# Designing a minibinder for a UbiX-like flavin prenyltransferase

The target is a probable UbiX-like flavin prenyltransferase. Its site combines a short helix with neighbouring loops rich in proline and methionine. The binder has 76 residues and three helices.

Target: MKLIVGMTGATGAPLGVALLQALREMPNVETHLVMSKWAKTTIELETPYSARDVAALADFSHNPADQAATISSGSFRTDGMIVIPCSMKTLAGIRAGYADGLVGRAADVVLKEGRKLVLVPREMPLSTIHLENMLALSRMGVAMVPPMPAFYNHPETVDDIVHHVVARVLDQFGLEHPYARRWQGLPQARNFSQENE

Starting binder: SMTEREKTLFRELAQWIMFEFREEFGGDDPESEKFVREVEEQFDEALDKGKDPRAFMMFIIRIQRQFERFAEERNS

Structure prediction before any mutation:
């Protein structure tokens, strides 16, 4: 399975890192990372990792300066793309067909080829324009995975939220996170807290 | 009327907004918990009675304004 992972400058860099970490543990998944202009800054502000550390998690990392021919070509076959986190700027560009950056260009190809596109948008408060763009993309078959649904009613840590969002993203591709707990009753799944006892 | 895909999107957005309210205001204070529950009831009713995607978007905007006013009053 071949997946493009786009990271943008919206808050939520830990979500993109956690997704890349989960995908790295899956030997049949080849990852192609692309970062927007501001993603590097958000990674360094919100995580203990450098942008270089995050790029090393992927099988291939596409620099905007030297990468446009591969992942922005319809002949480069993929099983889909995930944009995590997805800025409202990037989401609006995808909605409008305005492929100004490599993330936007790759997403445009994925849509034109009828491949699965998953967006993890992060913005509060939401404007009417944001909602209209999300609705339009949803009508096109784009999966919207907002970062914050928890079936527990009270997530106990930020890490619980991150893990749950990543699991929902992986579900779009029929993938199971090694540590993912689907709610099917009280819990066979270990969490990382139990491992430290 | 709304399609199943539109209902799915709006359910996800409602859950997201309610999570943000609970993180900011839920749990520790009766006045804040009452506010959060009243907003939850408004969302539940709107989802059940939602006939028009645009009407529901405007409802989301109004709820966010209620949140902003509540936050401003507590910060003043």
């Amino acid at each position: 399975m071949k997946l493009i992972v786009g990271m943008t400058g919206a808050t939520g860099a830990p979500l993109g890192v956690a997704l890349l970490q989960a995908l790295r543990e899956m030997p049949n998944v080849e990852t192609h990372l692309v970062m927007s202009k501001w993603a590097k800054t958000t990674i360094e502000l919100e995580t203990p990792y450098s942008a270089r550390d995050v790029a090393a998690l992927a099988d291939f990392s596409h620099n905007p300066a030297d990468q446009a021919a591969t992942i922005s070509s319809g002949s480069f076959r993929t099983d889909g793309m995930i944009v995590i986190p997805c800025s409202m700027k990037t989401l609006a560009g995808i909605r409008a067909g305005y492929a100004d950056g490599l993330v936007g260009r790759a997403a445009d190809v994925v849509l034109k080829e009828g491949r699965k596109l998953v967006l993890v948008p992060r913005e509060m408060p939401l404007s009417t324009i944001h909602l209209e763009n999300m609705l339009a993309l949803s009508r096109m078959g784009v999966a919207m995975v907002p970062p914050m649904p928890a079936f527990y009613n009270h997530p106990e840590t930020v890490d619980d939220i991150v893990h749950h969002v990543v699991a929902r993203v992986l579900d779009q591709f029929g993938l199971e996170h090694p540590y993912a707990r689907r709610w099917q009753g009280l819990p066979q799944a270990r969490n990382f807290s139990q491992e430290n006892e | 009327s709304m399609t199943e895909r539109e209902k799915t999107l709006f359910r996800e957005l409602a859950q997201w907004i309610m999570f943000e309210f609970r993180e900011e205001f839920g749990g520790d204070d009766p006045e804040s918990e009452k506010f959060v529950r009243e907003v939850e009831e408004q969302f539940d009713e709107a989802l059940d009675k939602g006939k028009d995607p645009r009407a529901f978007m405007m409802f989301i905007i109004r709820i966010q304004r209620q949140f902003e006013r509540f936050a401003e009053e507590r910060n003043s």

All structures and outcomes here are computed predictions, not measurements. Each mutant is made from, and compared with, the best design so far, called the template. Substitutions always refer to the binder.

## Helix 1 and the adjoining loop

Problem. Binder Glu6 lies against target Leu135 and forms a salt bridge with Arg139. True or false: E6W strengthens predicted binding.

Solution. False; predicted binding weakens, and the mutant has no reliable pose. Tryptophan cannot pair its charge with arginine as glutamate does, and may be too bulky here.

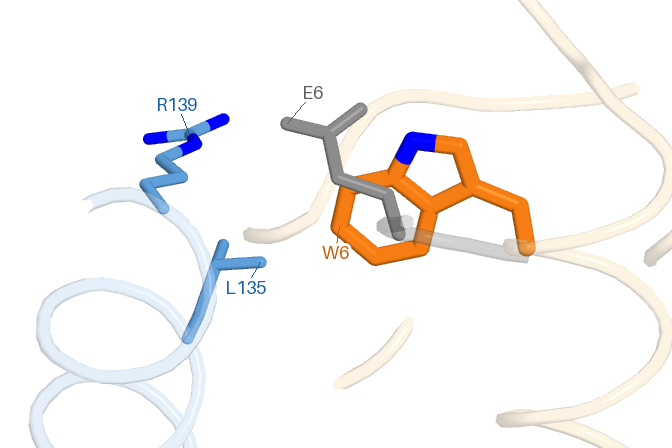
E6W overlaid on the template's pose near Leu135 and Arg139, with the old side chain gray, the new one orange and target residues blue. Here and below, any dashes link polar atoms that lie close in one sampled model; the discussion ignores those that don't recur across predictions.

Problem. Binder Leu9 rests on target Met134, Leu135 and Met144, while binder Arg22 grazes target Asn153. After L9T/R22A, does predicted binding go down?

Solution. Yes, it goes down, and the placement becomes uncertain. Short, polar threonine probably covers this hydrophobic patch poorly, though R22A may contribute.

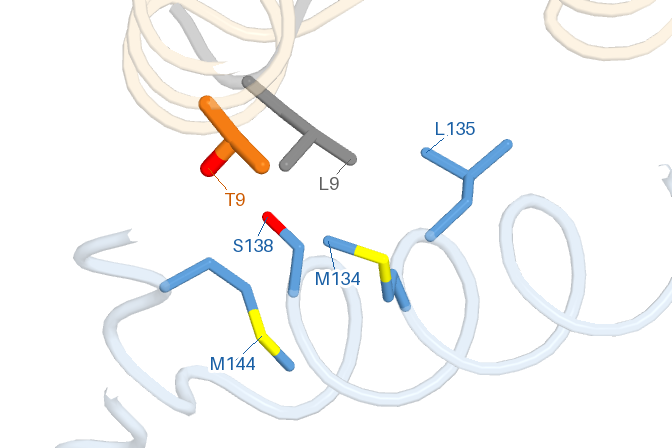
L9T beside target Met134, Leu135 and Met144.

Problem. Binder Gln15 brushes target Met148 and Pro149, and loop residue Gly27 has no steady partner. What happens to predicted binding in Q15G/G27A?

Solution. It likely goes up, and this mutant becomes the template. Gly15 just reaches Met148, Ala27 stays free, and binder Phe10 gains contact with target Leu135. Helix 1 may settle differently, but neither substitution can be credited alone.

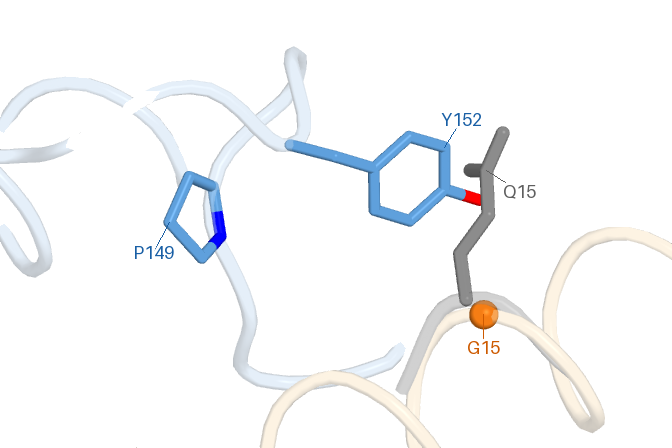
Q15G near target Pro149 and Tyr152.

## Helices 1 and 3

Problem. Binder Gln64, in helix 3, lies against target Pro125 and Leu126 and hydrogen-bonds to the Leu126 backbone. Binder Arg22 now skims target Tyr152. Is R22S/Q64E a predicted improvement on the template?

Solution. No, a large step backward, with no dependable pose. Glutamate keeps glutamine's shape but adds charge and cannot donate a hydrogen bond, which may matter beside the target backbone. The share of R22S is unknown.

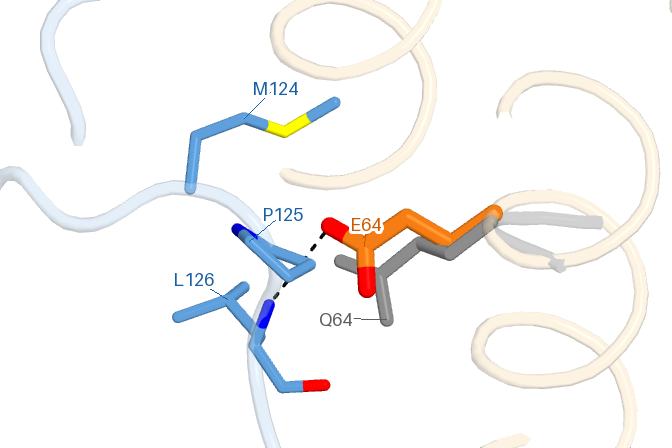
Q64E beside target Met124, Pro125 and Leu126.

Problem. Binder Ile17 touches target Met124, and Gln64 holds the same loop. Choose one label for the predicted effect of I17W/Q64F: beneficial, detrimental or neutral.

Solution. Strongly detrimental; the binder cannot be placed with confidence. Two large rings may crowd the loop, and phenylalanine cannot make the backbone hydrogen bond.

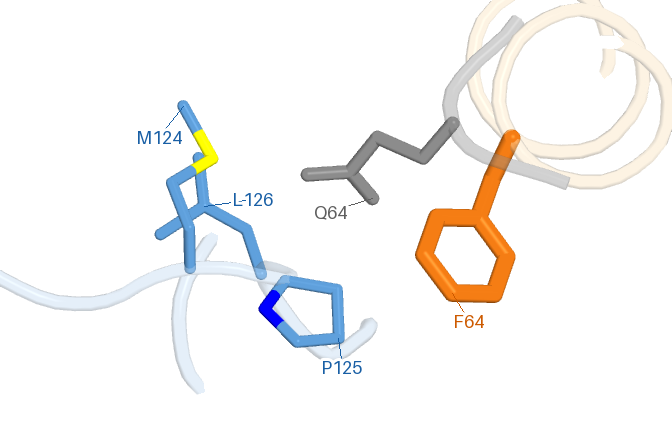
Q64F overlaid on the template's pose near target Met124, Pro125 and Leu126.

Problem. Binder Glu6 pairs with target Arg139, and Leu9 sits on the target's hydrophobic patch around Leu135. Does E6D/L9K impair predicted binding?

Solution. Yes, severely, and no trustworthy pose emerges. Aspartate retains the negative charge, so the likelier cause is a charged lysine among nonpolar side chains, although this mutant does not separate the two.

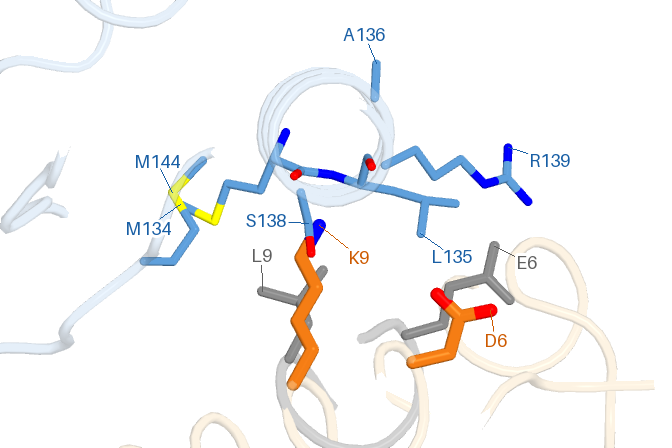
E6D/L9K overlaid on the template's pose near target Met134, Leu135, Arg139 and Met144.

Problem. Binder Gln64 contacts target Pro125 and Leu126. True or false: Q64I alone strengthens predicted binding.

Solution. False; predicted binding is far weaker and the pose uncertain. This isolates position 64. Glutamate, phenylalanine and isoleucine all lack glutamine's amide, suggesting that its backbone hydrogen bond anchors helix 3.

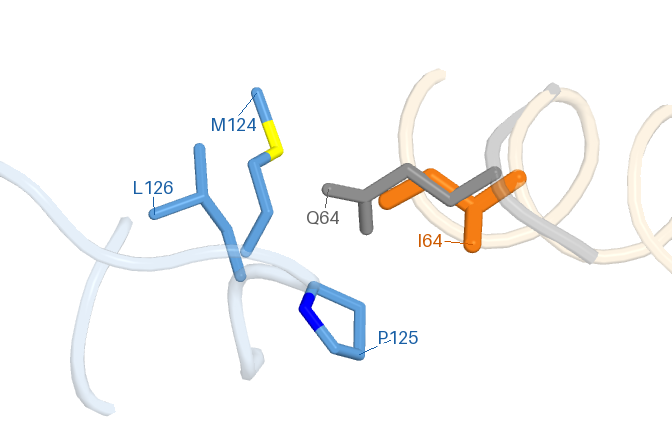
Q64I overlaid on the template's pose near target Met124, Pro125 and Leu126.

Problem. Binder Met57, in helix 3, leans on target Leu131, Glu132 and Leu135. After M57I, does predicted binding fall?

Solution. No, it rises, and M57I is carried forward. Ile57 keeps Leu131 and Glu132 and trades Leu135 for Thr128. A compact, less flexible hydrophobic side chain may fit the target helix more snugly.

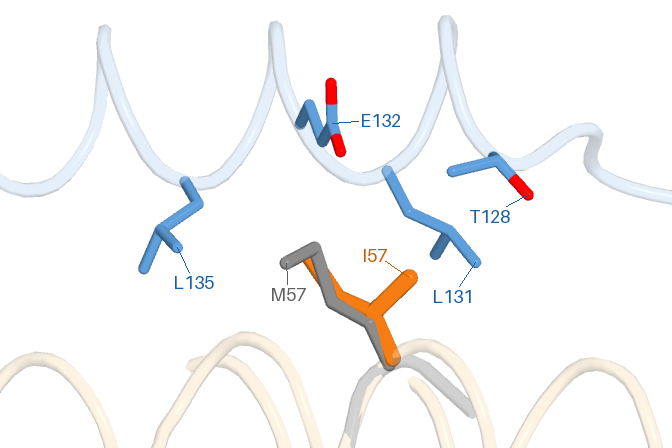
M57I against target Thr128, Leu131, Glu132 and Leu135.

## Along helix 1 and across to helix 2

Problem. Binder Glu12 touches target Pro146 and forms a salt bridge with Arg168. What happens to predicted binding in E12N?

Solution. It likely goes up, giving a new template. Asn12 keeps Pro146 but loses the salt bridge, while binder Leu9 regains target Met134. A smaller, neutral residue may suit these largely nonpolar surroundings.

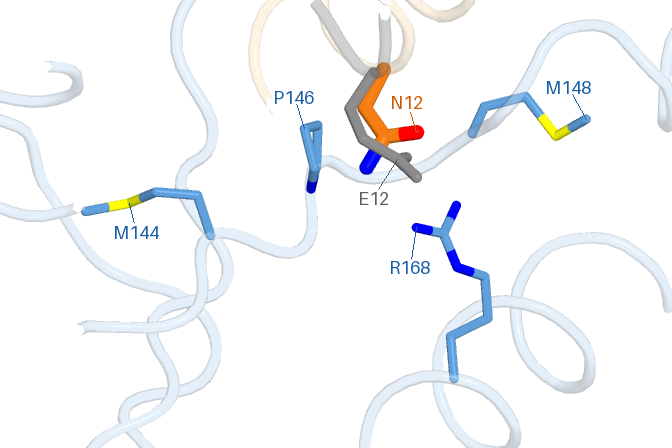
E12N near target Pro146, Met148 and Arg168.

Problem. Binder Arg5 hydrogen-bonds to the backbone of target Ser138 and rests against Ser138 and Gly141. Is R5M predicted to improve on the template?

Solution. No, a step backward. Met5 retains only the packing against Ser138. Arginine can donate hydrogen bonds to exposed carbonyls at a helix end, which methionine cannot.

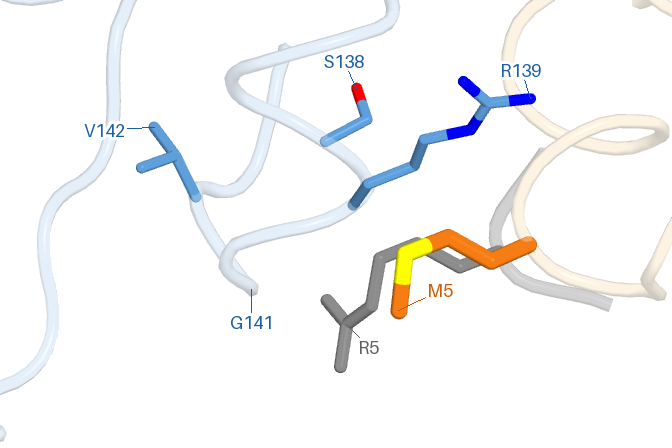
R5M near target Ser138, Arg139, Gly141 and Val142.

Problem. Binder Glu6 meets target Leu135 and Arg139, and binder Ile17 meets target Met124. Is E6D/I17V predicted to be beneficial, detrimental or neutral?

Solution. Beneficial, and both substitutions stay. Asp6 keeps the salt bridge but leaves Leu135, and Val17 still touches Met124. Binder Leu9 loses Met134, but Arg5 adds hydrogen bonds to target Ser138 and the Gly141 and Val142 backbones. Shorter side chains may let the helix reseat, though their effects cannot be separated. The result also points to lysine as the trouble in E6D/L9K.

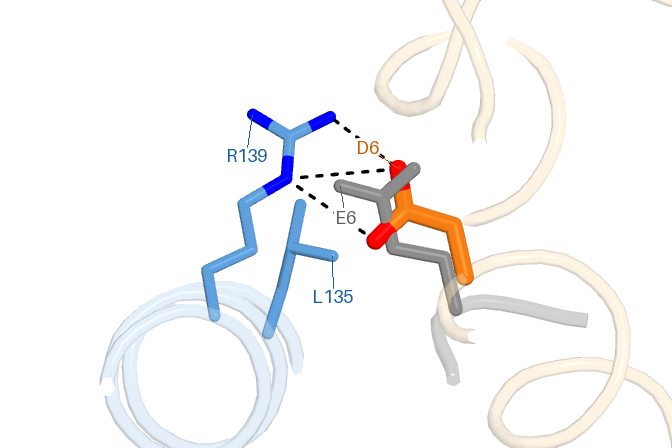
E6D beside target Leu135 and Arg139.

Problem. Binder Phe19 contacts target Met148, Pro149, Pro155 and Ile161. Binder Glu40, in helix 2, touches and hydrogen-bonds to target Tyr152. Does F19L/E40L impair predicted binding?

Solution. No, it improves it, and the pair enters the template. Leu19 gives up only Pro155, and Leu40 lies against Tyr152 without the hydrogen bond. The backbone of binder Arg11 now bonds to Tyr152, binder Leu13 reaches target Pro146, and binder Trp16 swaps target Met148 for Met134. Nonpolar packing around the tyrosine may help, but either substitution could be responsible.

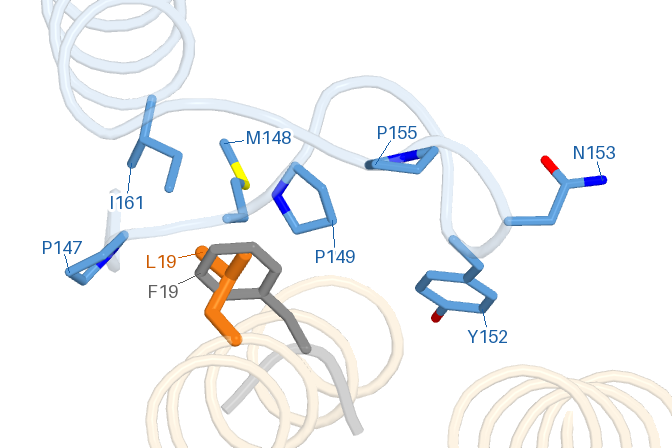
F19L near target Met148, Pro149, Pro155 and Ile161.

## The contact face and its surroundings

Problem. Binder Phe35, in helix 2, has no lasting target contact. True or false: F35L strengthens predicted binding.

Solution. False; predicted binding weakens. Leu35 has no steady partner either, so the contacts offer no explanation. The ring may support the binder's own fold.

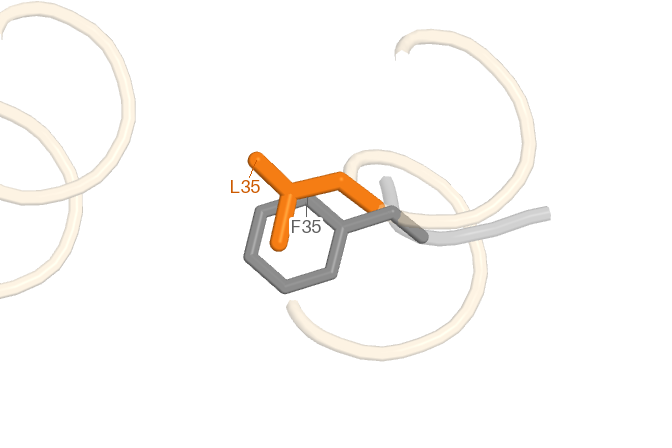
F35L, with no target residue close enough to be drawn.

Problem. Binder Pro53, in helix 3, presses on target Leu135. After P53A, does predicted binding go down?

Solution. Yes, it goes down. Ala53 only brushes Leu135 and Arg139. Binder Ser1 and Arg11 lose their backbone hydrogen bonds to target Arg139 and Tyr152, and binder Met18 leaves target Pro149. Proline's rigid ring may help seat the whole binder.

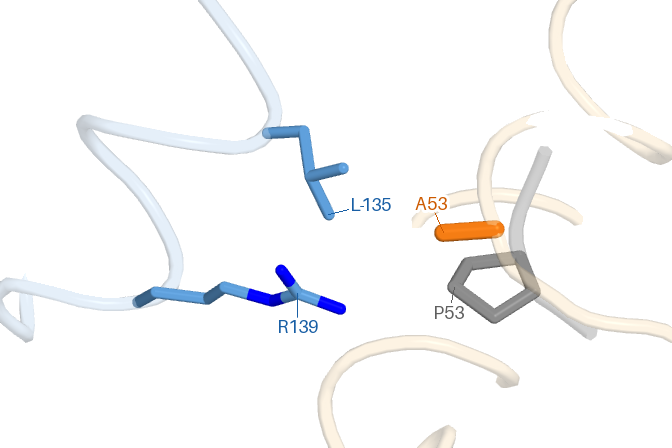
P53A beside target Leu135 and Arg139.

Problem. Binder Lys51 sits in a loop without steady target contact. What happens to predicted binding in K51E?

Solution. It likely stays put, and the template is unchanged. Glu51 also stays clear of the target, which probably makes the charge reversal unimportant.

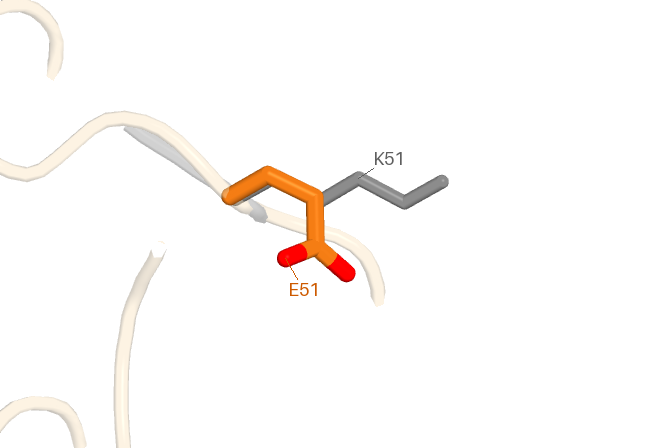
K51E, with no target residue close enough to be drawn.

Problem. Binder Trp16 nestles among target Pro121 to Met124, Leu126, Met134, Pro146 and Pro147. Binder Val39 has no steady target partner. Is W16H/V39S a predicted improvement?

Solution. No, a large step backward. His16 makes only a hydrogen bond to the Pro147 backbone, and Ser39 remains free. Binder Ser1 and Arg5 lose hydrogen bonds to target Arg139 and Ser138. The smaller, more polar ring probably underfills the pocket, although V39S could also disturb the fold.

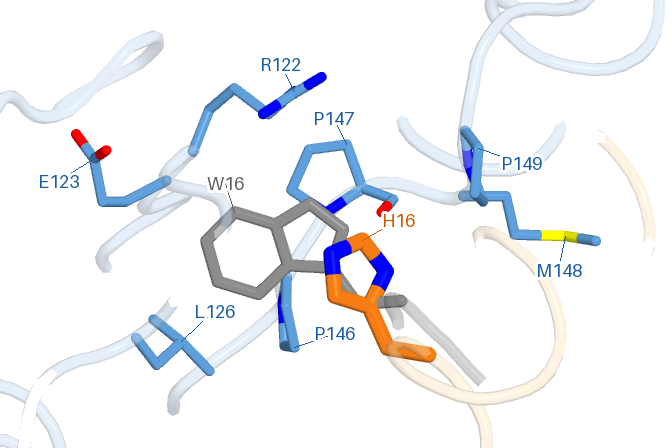
W16H among target Arg122, Glu123, Leu126, Pro146 and Pro147.

Problem. Binder Arg62, in helix 3, makes no persistent target contact. Is the predicted effect of R62Q beneficial, detrimental or neutral?

Solution. Detrimental. Gln62 makes none either, so the contacts leave this result unexplained.

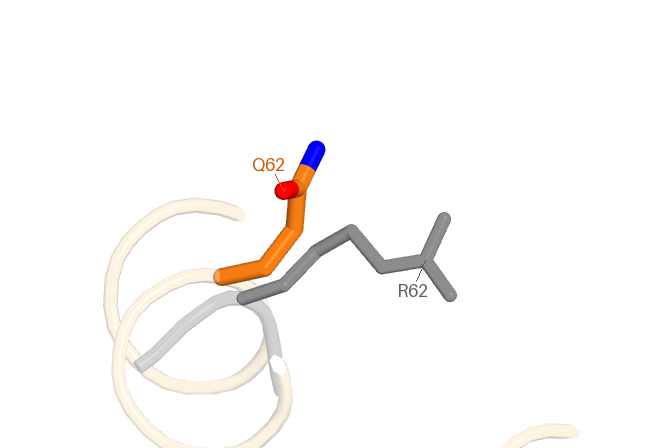
R62Q, with no target residue close enough to be drawn.

## The complex as a whole

The best design carries E6D/E12N/Q15G/I17V/F19L/G27A/E40L/M57I. It is predicted to bind far better than the starting binder, with a confidently modelled interface.

Final binder: SMTERDKTLFRNLAGWVMLEFREEFGADDPESEKFVREVLEQFDEALDKGKDPRAFIMFIIRIQRQFERFAEERNS

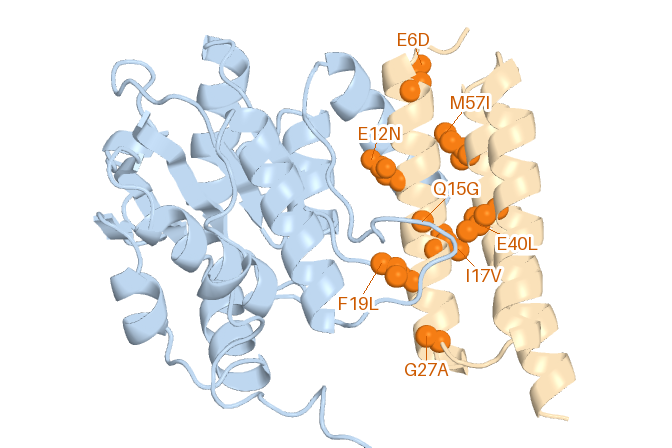
The final complex, with the target pale blue, the binder pale orange and side chains that differ from the start as orange spheres.

The predictions favor a hydrophobic centre. Binder Trp16 fills the pocket between the target's proline-rich loops, while Leu9, Phe10 and Leu13 cover target Met134, Leu135, Met144 and Pro146. On helix 3, Pro53 and the isoleucines at 57, 60 and 61 line the target helix around Leu131 and Leu135. Binder Leu19 and Leu40 extend the nonpolar contact to target Ile161 and Tyr152.

Around this centre, they favor specific polar partners: binder Arg5 for target Ser138 and the nearby backbone, an acidic residue at 6 for target Arg139, and Gln64 for the target Leu126 backbone. At 12, neutral asparagine is preferred to glutamate despite the lost salt bridge.

They argue against replacing Gln64, Arg5 or Pro53 and against tryptophan at 6. From paired substitutions, and so less firmly, they disfavor polar or charged residues at 9 and a smaller ring at 16. Phe35 and Arg62 are also best kept, although neither steadily touches the target.